Substitutions in a nanobody directed at a ferrichrome transporter ATP-binding protein

The target was the ABC protein of a ferrichrome ATP-binding cassette transporter from Bacillota, or possibly one domain of it.

Target sequence: MEIKKLNFYYGSKHVIKDLSLTFDNGKITTLLGSNGCGKSTLFKLCTKELPIRHGIIKLNDKNIDDINRKDFAKKVAIVHQQNKFVGDIDVESLVSYGRNPYLSFMEGLDEKDNYEIETAIRLCGLEDIRKKFISQLSGGQLQRVWIAMSIAQKTEILFLDEPTTYLDIKYQIEILELVKKLNKELSTTIIMVLHDINQALQYSDEVVGMYNGKVEFKGDPKVELTEESISRIYDTKLSIEKFKNRLIVLPKF

Starting nanobody, numbered sequentially along the chain: EVQLVESGGGLVQPGGSLRLSCAASGYTETFDIMGWYRQAPGKGREFVAAIDDDGETFYADSVKGRFTISRDNSKNTVYLQMNSLRAEDTAVYYCAALGWGREISLYWGQGTQVTVSS

Computed backbone of the complex, before any changes:
């Protein structure tokens, strides 16, 4: 996905400022930056939740404005920061909603749809809970179900908007290991927002640092994440230290 | 209001031991990183040890093998067991806590004095 000279305003507030960025196919790319720097707005523009007035977003050399919504939903999926479902349904039924872009009016699920649903359930480790109602699940289990629904959609690109923020650390690690597994097994392009810079170091092929509606850096997290680059996108003094051949971000005095 | 309060400092002879504690209050989540820094007279603050919320530990080379960091996440408390103390360990020891929430939050304690002398 290629972004060219993107601009976006909420009223008079210029939120995305002449932004150009390319997301590389088959990689896990993590967006970093403080709240209000434009990450969520950028996701909404890339997923067509917000209209593009200025600039261009291309998917496979085609302007996304020229792709109808049903065809776009076969190419791009998103798991939102907060996901809601009205009512109570079992896990398998919620996952099956990922097939909706492939259904016509009054059509049921076919054999191919059932295959993709089964594959999503298996890849996300949901076999033992597939008949449980979603109200019976932990936050971590429910997050796996939302990811499985997006996998059943069978897209080229998956956006994950803060997939770990409301989870205890154990479940955060489990979700990030799942994301890494899905990227490896499906070769799906994954673009996510994380706040934990150490998780971005560990789970990302590339990082994109955003500040004030602009891209400050993009590339290998082991190269791009430095004391200087972190201080450009966050107003907190942090250091990056090497221990046992890994890098870790720590408090800086 | 978030507060970090250090305790356990004092005067000790070379080769002795001290245990520092730092309790955090006013923070509703578990800190992602807690750690200890120190400042000797006329020097900047230097890193001593850190521990993440998964229990992985990190030590400065100068204290490795002598100091042990641990934490109790249920109490938002970090500890530093200091053994085989040396004169060069004399400093004010500061607690630090870092959270990756919606915004990065970094808090410092007021410090506790450790003095190693005959």
């Amino acid at each position: 996905m290629e972004i060219k000279k993107l601009n976006f305003y909420y009223g008079s507030k210029h939120v995305i400022k002449d932004l150009s960025l390319t997301f590389d196919n088959g990689k896990i790319t993590t967006l970093l930056g403080s709240n209000g720097c434009g990450k969520s707005t950028l996701f909404k523009l890339c997923t067509k939740e917000l209209p593009i007035r200025h600039g261009i977003i291309k998917l496979n050399d085609k302007n996304i404005d020229d792709i109808n919504r049903k065809d776009f939903a076969k190419k791009v999926a998103i798991v939102h920061q907060q996901n809601k479902f009205v009512g109570d349904i079992d896990v398998e039924s919620l996952v099956s909603y990922g097939r909706n872009p492939y259904l016509s009016f009054m059509e049921g699920l076919d054999e191919k749809d059932n295959y993709e649903i089964e594959t999503a359930i298996r890849l996300c480790g949901l076999e033992d809970i597939r008949k449980k109602f979603i109200s019976q699940l932990s936050g971590g289990q429910l997050q796996r179900v939302w990811i499985a629904m997006s996998i059943a959609q069978k897209t080229e690109i998956l956006f994950l908007d803060e997939p770990t923020t409301y989870l205890d650390i154990k479940y955060q690690i489990e979700i990030l290991e799942l994301v890494k597994k899905l990227n490896k097994e499906l070769s799906t392009t994954i673009i996510m927002v994380l706040h934990d810079i150490n998780q971005a170091l560990q789970y990302s092929d590339e990082v994109v640092g955003m500040y004030n509606g602009k891209v400050e850096f993009k590339g290998d997290p082991k190269v791009e994440l430095t004391e200087e680059s972190i201080s450009r996108i966050y107003d907190t003094k942090l250091s990056i230290e090497k221990f046992k051949n890994r890098l870790i971000v720590l408090p800086k005095f | 209001e978030v507060q970090l309060v250090e305790s356990g400092g004092g005067l000790v002879q070379p080769g002795g031991s001290l245990r520092l504690s730092c309790a955090a209050s006013g923070y509703t989540e578990t800190f992602d990183i807690m750690g200890w820094y120190r400042q000797a007279p006329g020097k900047g603050r230097e890193f001593v040890a850190a521990i993440d919320d998964d229990g992985e530990t990190f030590y400065a080379d100068s204290v490795k093998g002598r100091f042990t960091i641990s934490r109790d996440n249920s109490k938002n408390t970090v500890y530093l067991q200091m053994n085989s103390l040396r004169a060069e360990d004399t400093a004010v020891y500061y607690c630090a806590a870092l959270g990756w929430g919606r915004e990065i939050s970094l808090y410092w304690g007021q410090g506790t004095q450790v003095t190693v002398s005959s």

All structures and effects came from comparing computed models of the complex, and none was measured.

1. With tyrosine in place of Glu56 in the binder's CDR2, the design ranked lower than the starting nanobody. The glutamate had formed a salt bridge with target Arg246, whereas the tyrosine variant could not be placed reliably. A neutral ring cannot supply the complementary charge, which probably accounted for the decline. Glu56 was retained.

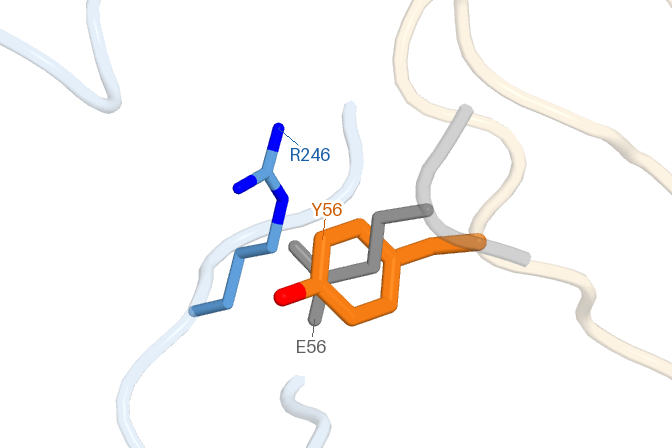
Tyrosine (orange) in place of binder Glu56 (gray), with target Arg246 (blue). In every panel, a dashed line is a polar contact in that particular model; some don't hold up in repeat predictions, and the text doesn't count them.

2. Arginine in place of Ile33 in CDR1, together with leucine in place of Ile104 in CDR3, was predicted to diminish binding greatly. Binder Ile33 had rested against target Leu250, and Ile104 against target Tyr234 and Thr236. No dependable arrangement emerged for the variant. A charge beside a nonpolar residue and a reshaped CDR3 side chain were both plausible liabilities, and the starting nanobody remained the best design so far.

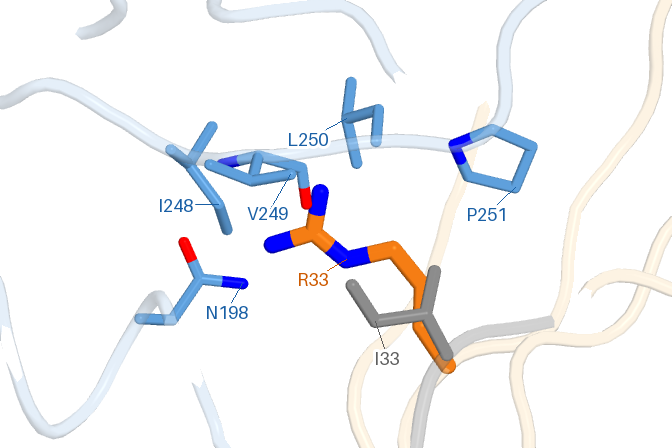
Arginine in place of Ile33, overlaid on the earlier design's pose, with target Ile248, Leu250 and Pro251.

3. Glycine in place of Glu29 in CDR1 and lysine in place of Asp53 in CDR2 gave a design that ranked far higher. Position 29 had no persistent target contact before or after, and Lys53 lay against target Ile169 as the aspartate had. A backbone hydrogen bond between binder Arg102 and target Asn35 was lost, so the contacts did not explain the gain. Reduced negative charge may have suited a site containing target Asp196, already close to binder Asp32. Both substitutions were carried forward, their separate contributions unknown.

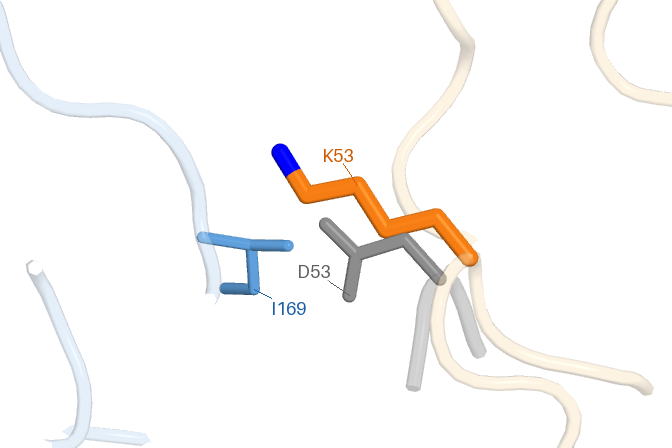
Lysine in place of Asp53, with target Ile169.

4. A design with phenylalanine in place of Ala96 and valine in place of Ile104, both in CDR3, was expected to be a much weaker binder than design 3. Position 96 still met target Pro251, and position 104 still met target Tyr234 and Thr236. In the binder framework, however, Tyr37 lost its packing against target Pro251, and Trp108 against target Lys252. The bulky ring may have displaced these neighbours, while the shorter valine may have filled its space less well.

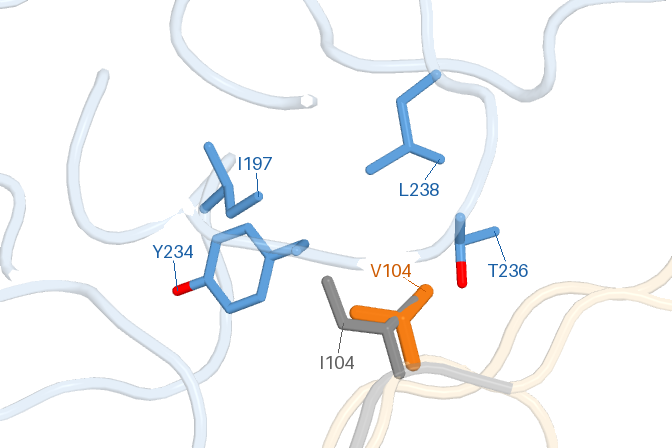
Valine in place of Ile104, with target Ile197, Tyr234, Thr236 and Leu238.

5. Tryptophan in place of Fr58's phenylalanine in CDR2, again with valine in place of Ile104, ranked far lower than the best design so far. Binder Phe58 had contacted the hydrophobic target residues Phe243 and Ile248. The variant's placement was too uncertain to interpret. The larger ring may have fitted poorly, but the valine shared with design 4 could equally have been responsible.

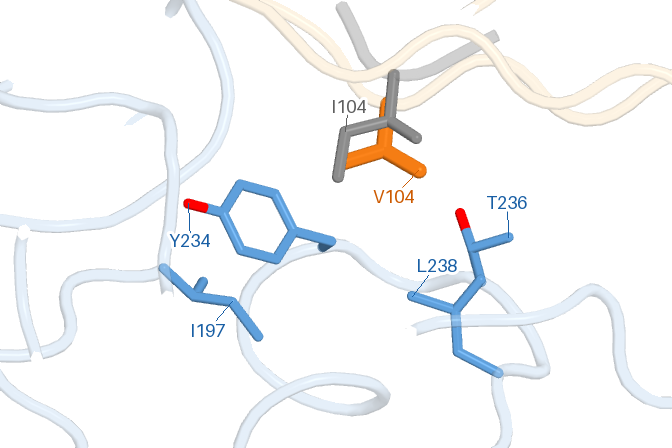
Valine in place of Ile104, shown among target Ile197, Tyr234, Thr236 and Leu238.

6. The CDR3 pairing of lysine in place of Arg102 and glutamate in place of Leu106 was predicted to bind far worse. Binder Arg102 had joined target Asn35 through a hydrogen bond between the two main chains, and also engaged target His195 by packing, Gln81 by a hydrogen bond and Glu162 by a salt bridge. Binder Leu106 had covered target Thr236 and Pro251. The new contacts could not be established. Lysine keeps the charge but lacks arginine's broad hydrogen-bonding group, and glutamate is costly to bury, so either could have contributed.

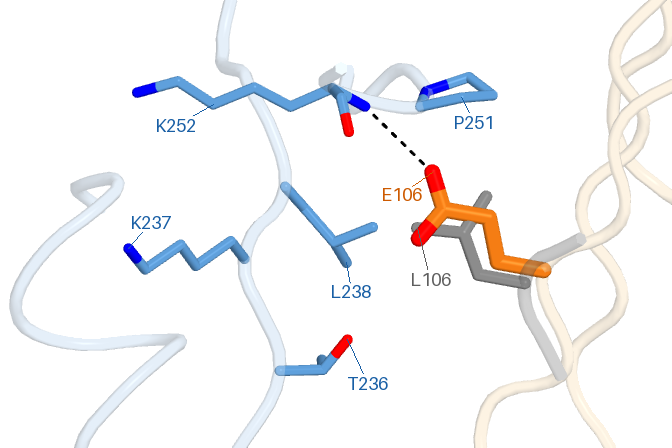
Glutamate in place of Leu106, with target Thr236, Lys237, Pro251 and Lys252.

7. With tyrosine in place of Phe58 and phenylalanine in place of Leu98 in CDR3, the design ranked far lower. The original side chains had both occupied nonpolar surfaces, Phe58 on target Phe243 and Ile248, and Leu98 on target Leu238 and Pro251. The prediction settled on no trustworthy binding mode. These surfaces may have had little room for an added hydroxyl or a rigid ring.

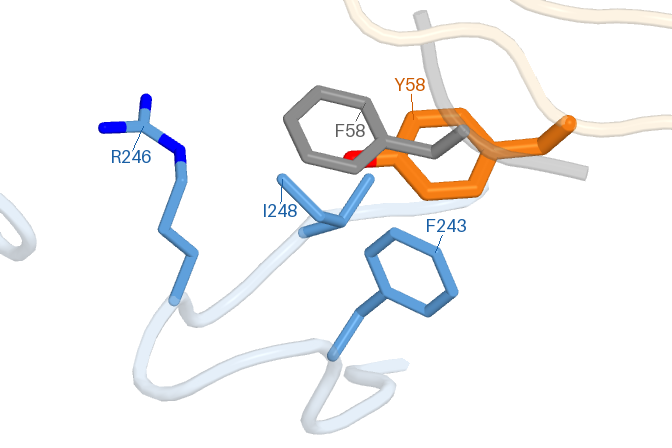
Tyrosine in place of Phe58, with target Phe243, Arg246 and Ile248.

8. Valine in place of Leu98 and glycine in place of Leu106 were together predicted to diminish binding sharply. Val98 kept target Pro251 but exchanged Leu238 for Leu250, while Gly106 lost target Thr236 and only grazed Pro251. The nanobody shifted, bringing its Ile33 onto target Ile248 and its Ile104 onto target Leu238, and separating its Asp32 from target Asp196. Binder Tyr37 lost both its packing and its hydrogen bond to target Pro251. Looser packing around that proline probably outweighed the gains.

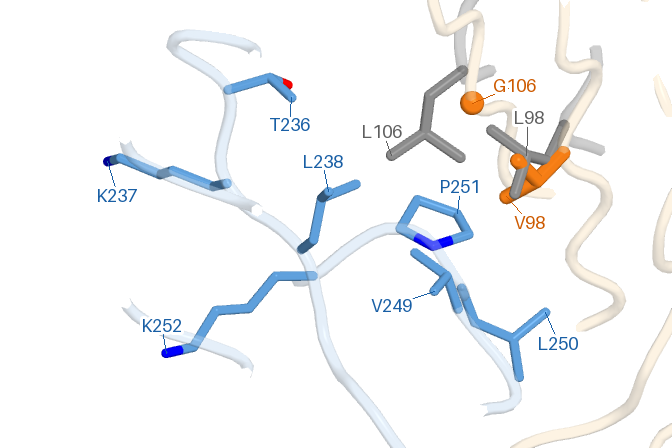
Valine in place of Leu98 and glycine in place of Leu106, with target Thr236, Leu238, Leu250 and Pro251.

9. Phenylalanine in place of Trp100 in CDR3 left the ranking essentially unchanged. The smaller ring still lay against target His195, Asp196 and Ile197, but gave up contact with Leu238 and the hydrogen bond to Asp196. Meanwhile, binder Lys53 gained a hydrogen bond to target Gln172 and a salt bridge to target Asp196. Either these compensated, or the preserved aromatic packing mattered most. Design 3 remained the best design so far.

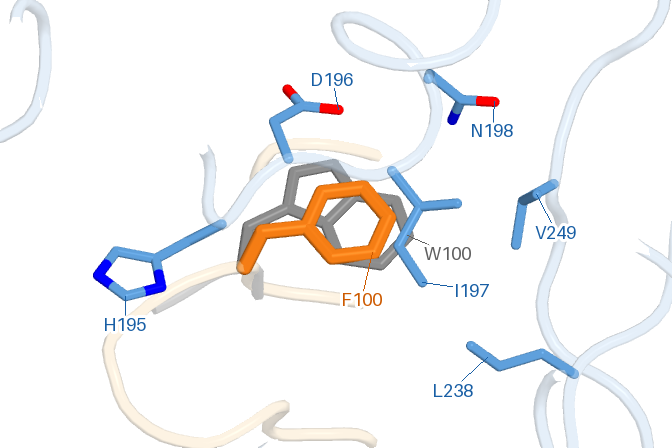
Phenylalanine in place of Trp100, with target His195, Asp196, Ile197 and Leu238.

10. Leucine in place of Ile104, on its own, was predicted to bind far worse. Leucine still reached target Tyr234 and Thr236, and binder Arg102 gained a backbone hydrogen bond to target Asn35, but binder Trp100 parted from target Leu238. Since leucine and isoleucine differ only in branching, side-chain shape appeared important here, perhaps in positioning CDR3. This substitution could also have been enough to explain design 2, leaving the effect of Arg33 unresolved.

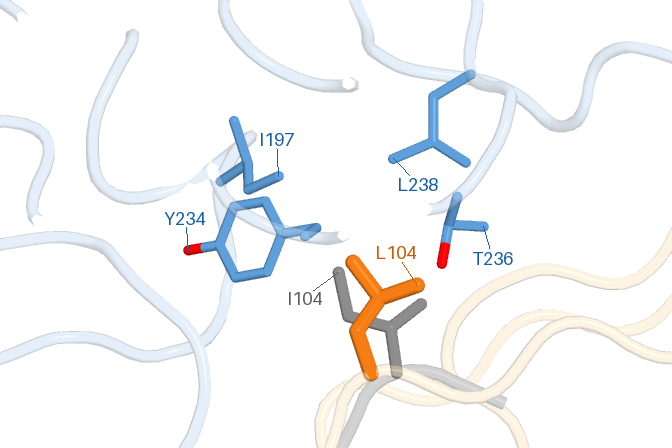
Leucine in place of Ile104, with target Tyr234, Thr236 and Leu238.

11. Serine in place of Gly99, combined with phenylalanine in place of Trp100, was predicted to boost binding. Neither residue at position 99 touched the target consistently. Phe100 kept target His195, Asp196 and Ile197 and added Asn198 and Val249, losing Leu238 and the hydrogen bond to Asp196. Binder Ile104 gained a backbone hydrogen bond to target Thr236, and binder Lys53 engaged target Gln172 and Asp196 as in design 9. Because phenylalanine alone had been neutral, the gain pointed to serine, which may have steadied the loop beside the new ring. Both substitutions were kept.

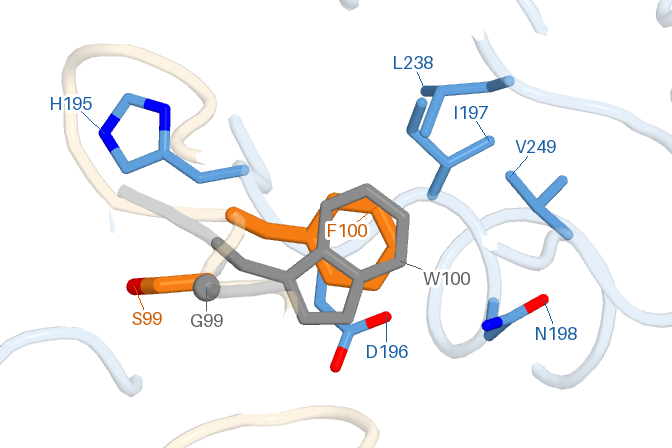
Serine in place of Gly99 and phenylalanine in place of Trp100, with target His195 to Asn198 and Val249.

12. Tyrosine in place of both Lys53 and Phe100 produced a design that ranked far lower than design 11. Lys53 had contacted target Ile169, Gln172 and Asp196, and Phe100 had covered target His195 to Asn198 and Val249. The variant could not be positioned with confidence. Loss of the lysine's charge or a poorly accommodated hydroxyl at position 100 might each have been harmful.

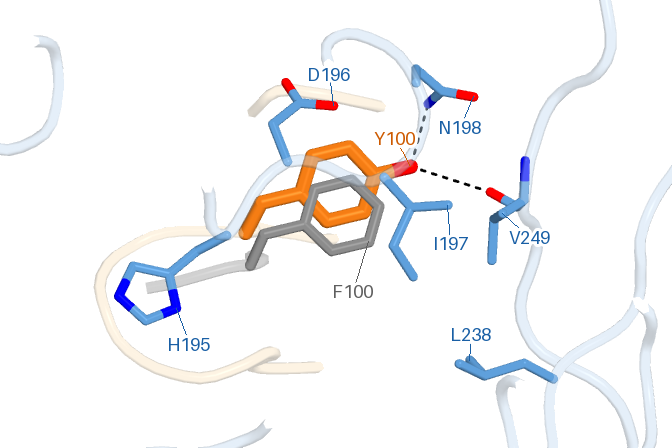
Tyrosine in place of Phe100, with target His195 to Asn198 and Val249.

13. With leucine in place of Ala96 and methionine in place of Ile104, the nanobody was expected to be a much weaker binder. Ala96 had sat against target Pro251, while Ile104 had contacted target Tyr234, Thr236 and Leu238. No reliable geometry was obtained. As in design 4, enlargement at position 96 accompanied a change of shape at 104, so crowding was possible but could not be blamed separately.

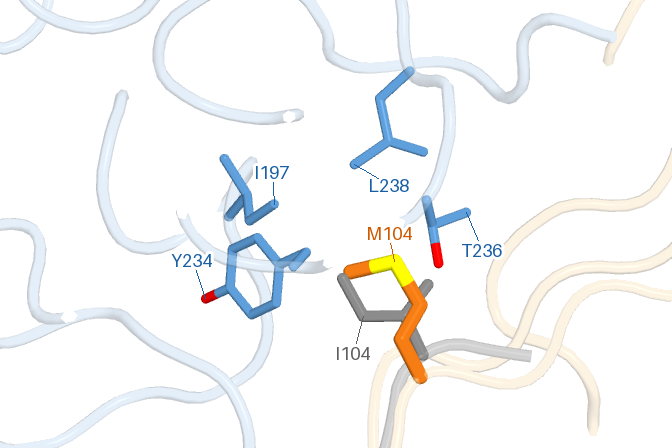
Methionine in place of Ile104, with target Tyr234, Thr236 and Leu238.

14. Threonine in place of Arg102 ranked lower than the best design so far. It preserved the packing and main-chain hydrogen bond with target Asn35, but not arginine's hydrogen bonds to target Gln81 and Tyr166. Binder Gly101 gained a backbone hydrogen bond to target His195, while binder Phe100 lost target Val249. Threonine was probably too short to reach the more distant polar partners.

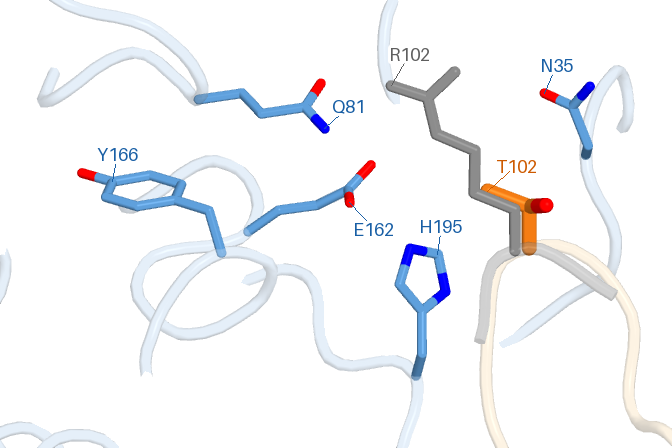
Threonine in place of Arg102, with target Asn35, Gln81 and Tyr166.

15. A design carrying histidine in place of Tyr59 in CDR2 and isoleucine in place of Leu98 was predicted to bind far worse. Position 59 only brushed target Phe243 in either form. Ile98 retained target Leu238 and Pro251 and added Leu250. Nearby, binder Gly101 bonded to target His195 and binder Ile104 reached target Ile197, but binder Phe100 came away from His195. Altered branching may have disturbed CDR3, although the contacts did not account for so large a decline.

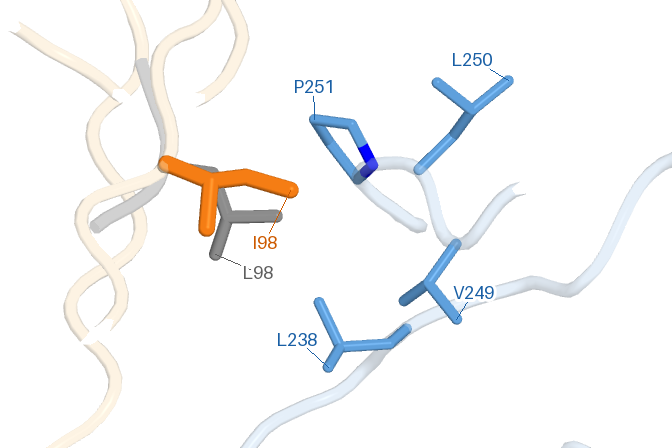
Isoleucine in place of Leu98, with target Leu238, Leu250 and Pro251.

16. Leucine in place of Asp52 in CDR2 was expected to make a stronger binder. The aspartate had lacked a lasting target contact, and leucine only skimmed target Asn198 and Arg246. Binder Gly101 gained a backbone hydrogen bond to target His195. However, binder Lys53 lost its bonds to target Gln172 and Asp196, binder Asp54 left target Ile173, and binder Lys64 approached the like-charged target Lys244. These mixed changes offered no clear explanation, though removing an unpaired charge from the interface rim may have helped. This became the best design so far.

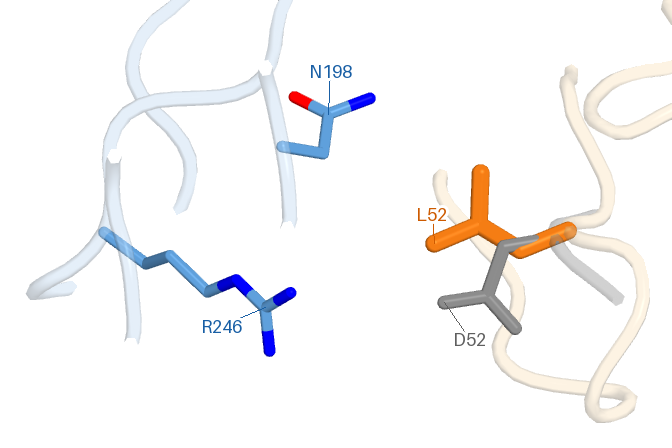
Leucine in place of Asp52, with target Asn198 and Arg246.

17. Proline in place of Tyr59, with tryptophan in place of Leu106, ranked far lower than design 16. Position 59 stayed in marginal contact with target Phe243. Trp106 formed a hydrogen bond to target Thr236 but lost leucine's packing against Thr236 and Pro251. Binder Tyr37 moved its packing from target Pro251 to Phe253, binder Ile104 traded its backbone bond to target Thr236 for contact with Leu238, and binder Lys53 regained target Gln172. Poorer coverage of Pro251 was a plausible cause, as was backbone strain from the new proline.

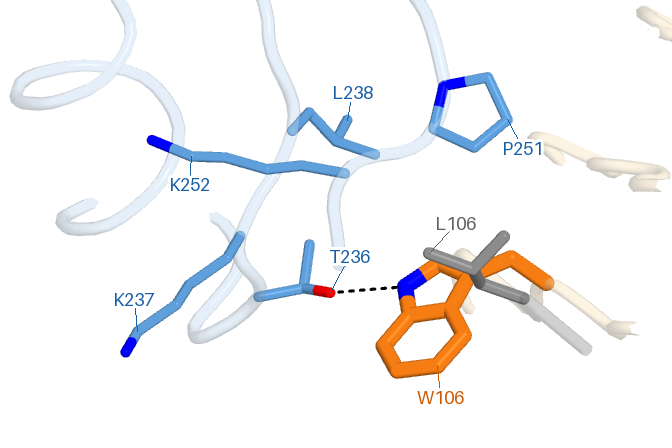
Tryptophan in place of Leu106, with target Thr236, Leu238 and Pro251.

Design 16 was the best overall, ranking far higher than the starting nanobody, and its interface was predicted with confidence. It carried glycine in place of Glu29, leucine in place of Asp52, lysine in place of Asp53, serine in place of Gly99 and phenylalanine in place of Trp100.

Final sequence: EVQLVESGGGLVQPGGSLRLSCAASGYTGTFDIMGWYRQAPGKGREFVAAILKDGETFYADSVKGRFTISRDNSKNTVYLQMNSLRAEDTAVYYCAALSFGREISLYWGQGTQVTVSS

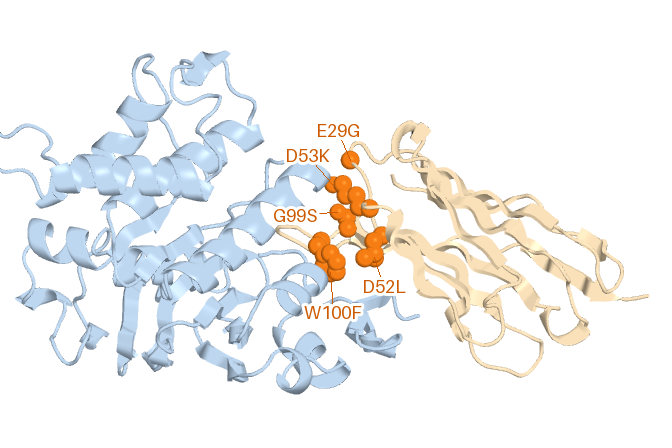
The final complex, with the target pale blue, the binder pale orange and the substituted side chains as orange spheres.

The predictions favored a binder that preserved close hydrophobic packing near the target's C-terminus. Binder Ile33, Tyr37, Ala96, Leu98, Leu106 and Trp108 surrounded target Pro251, while binder Phe47 and Phe58 between them covered target Phe243, Ile248 and Leu250. Elsewhere in the binder, they favored isoleucine at 104 against target Tyr234 and Thr236, and phenylalanine or tryptophan at 100 against target His195 to Ile197, with Ser99 and Phe100 the best pairing tried. The preferred polar residues were glutamate at 56, opposite target Arg246, and a long arginine at 102, near target Asn35.

Predicted gains came with changes around this core, chiefly fewer acidic residues among binder positions 29, 52 and 53 and the replacement of Gly99. The predictions argued against removing Glu56 or Arg102, or reshaping Ile104 even conservatively. They also discouraged changing Phe58, Ala96, Leu98 or Leu106, although that evidence came only from paired substitutions.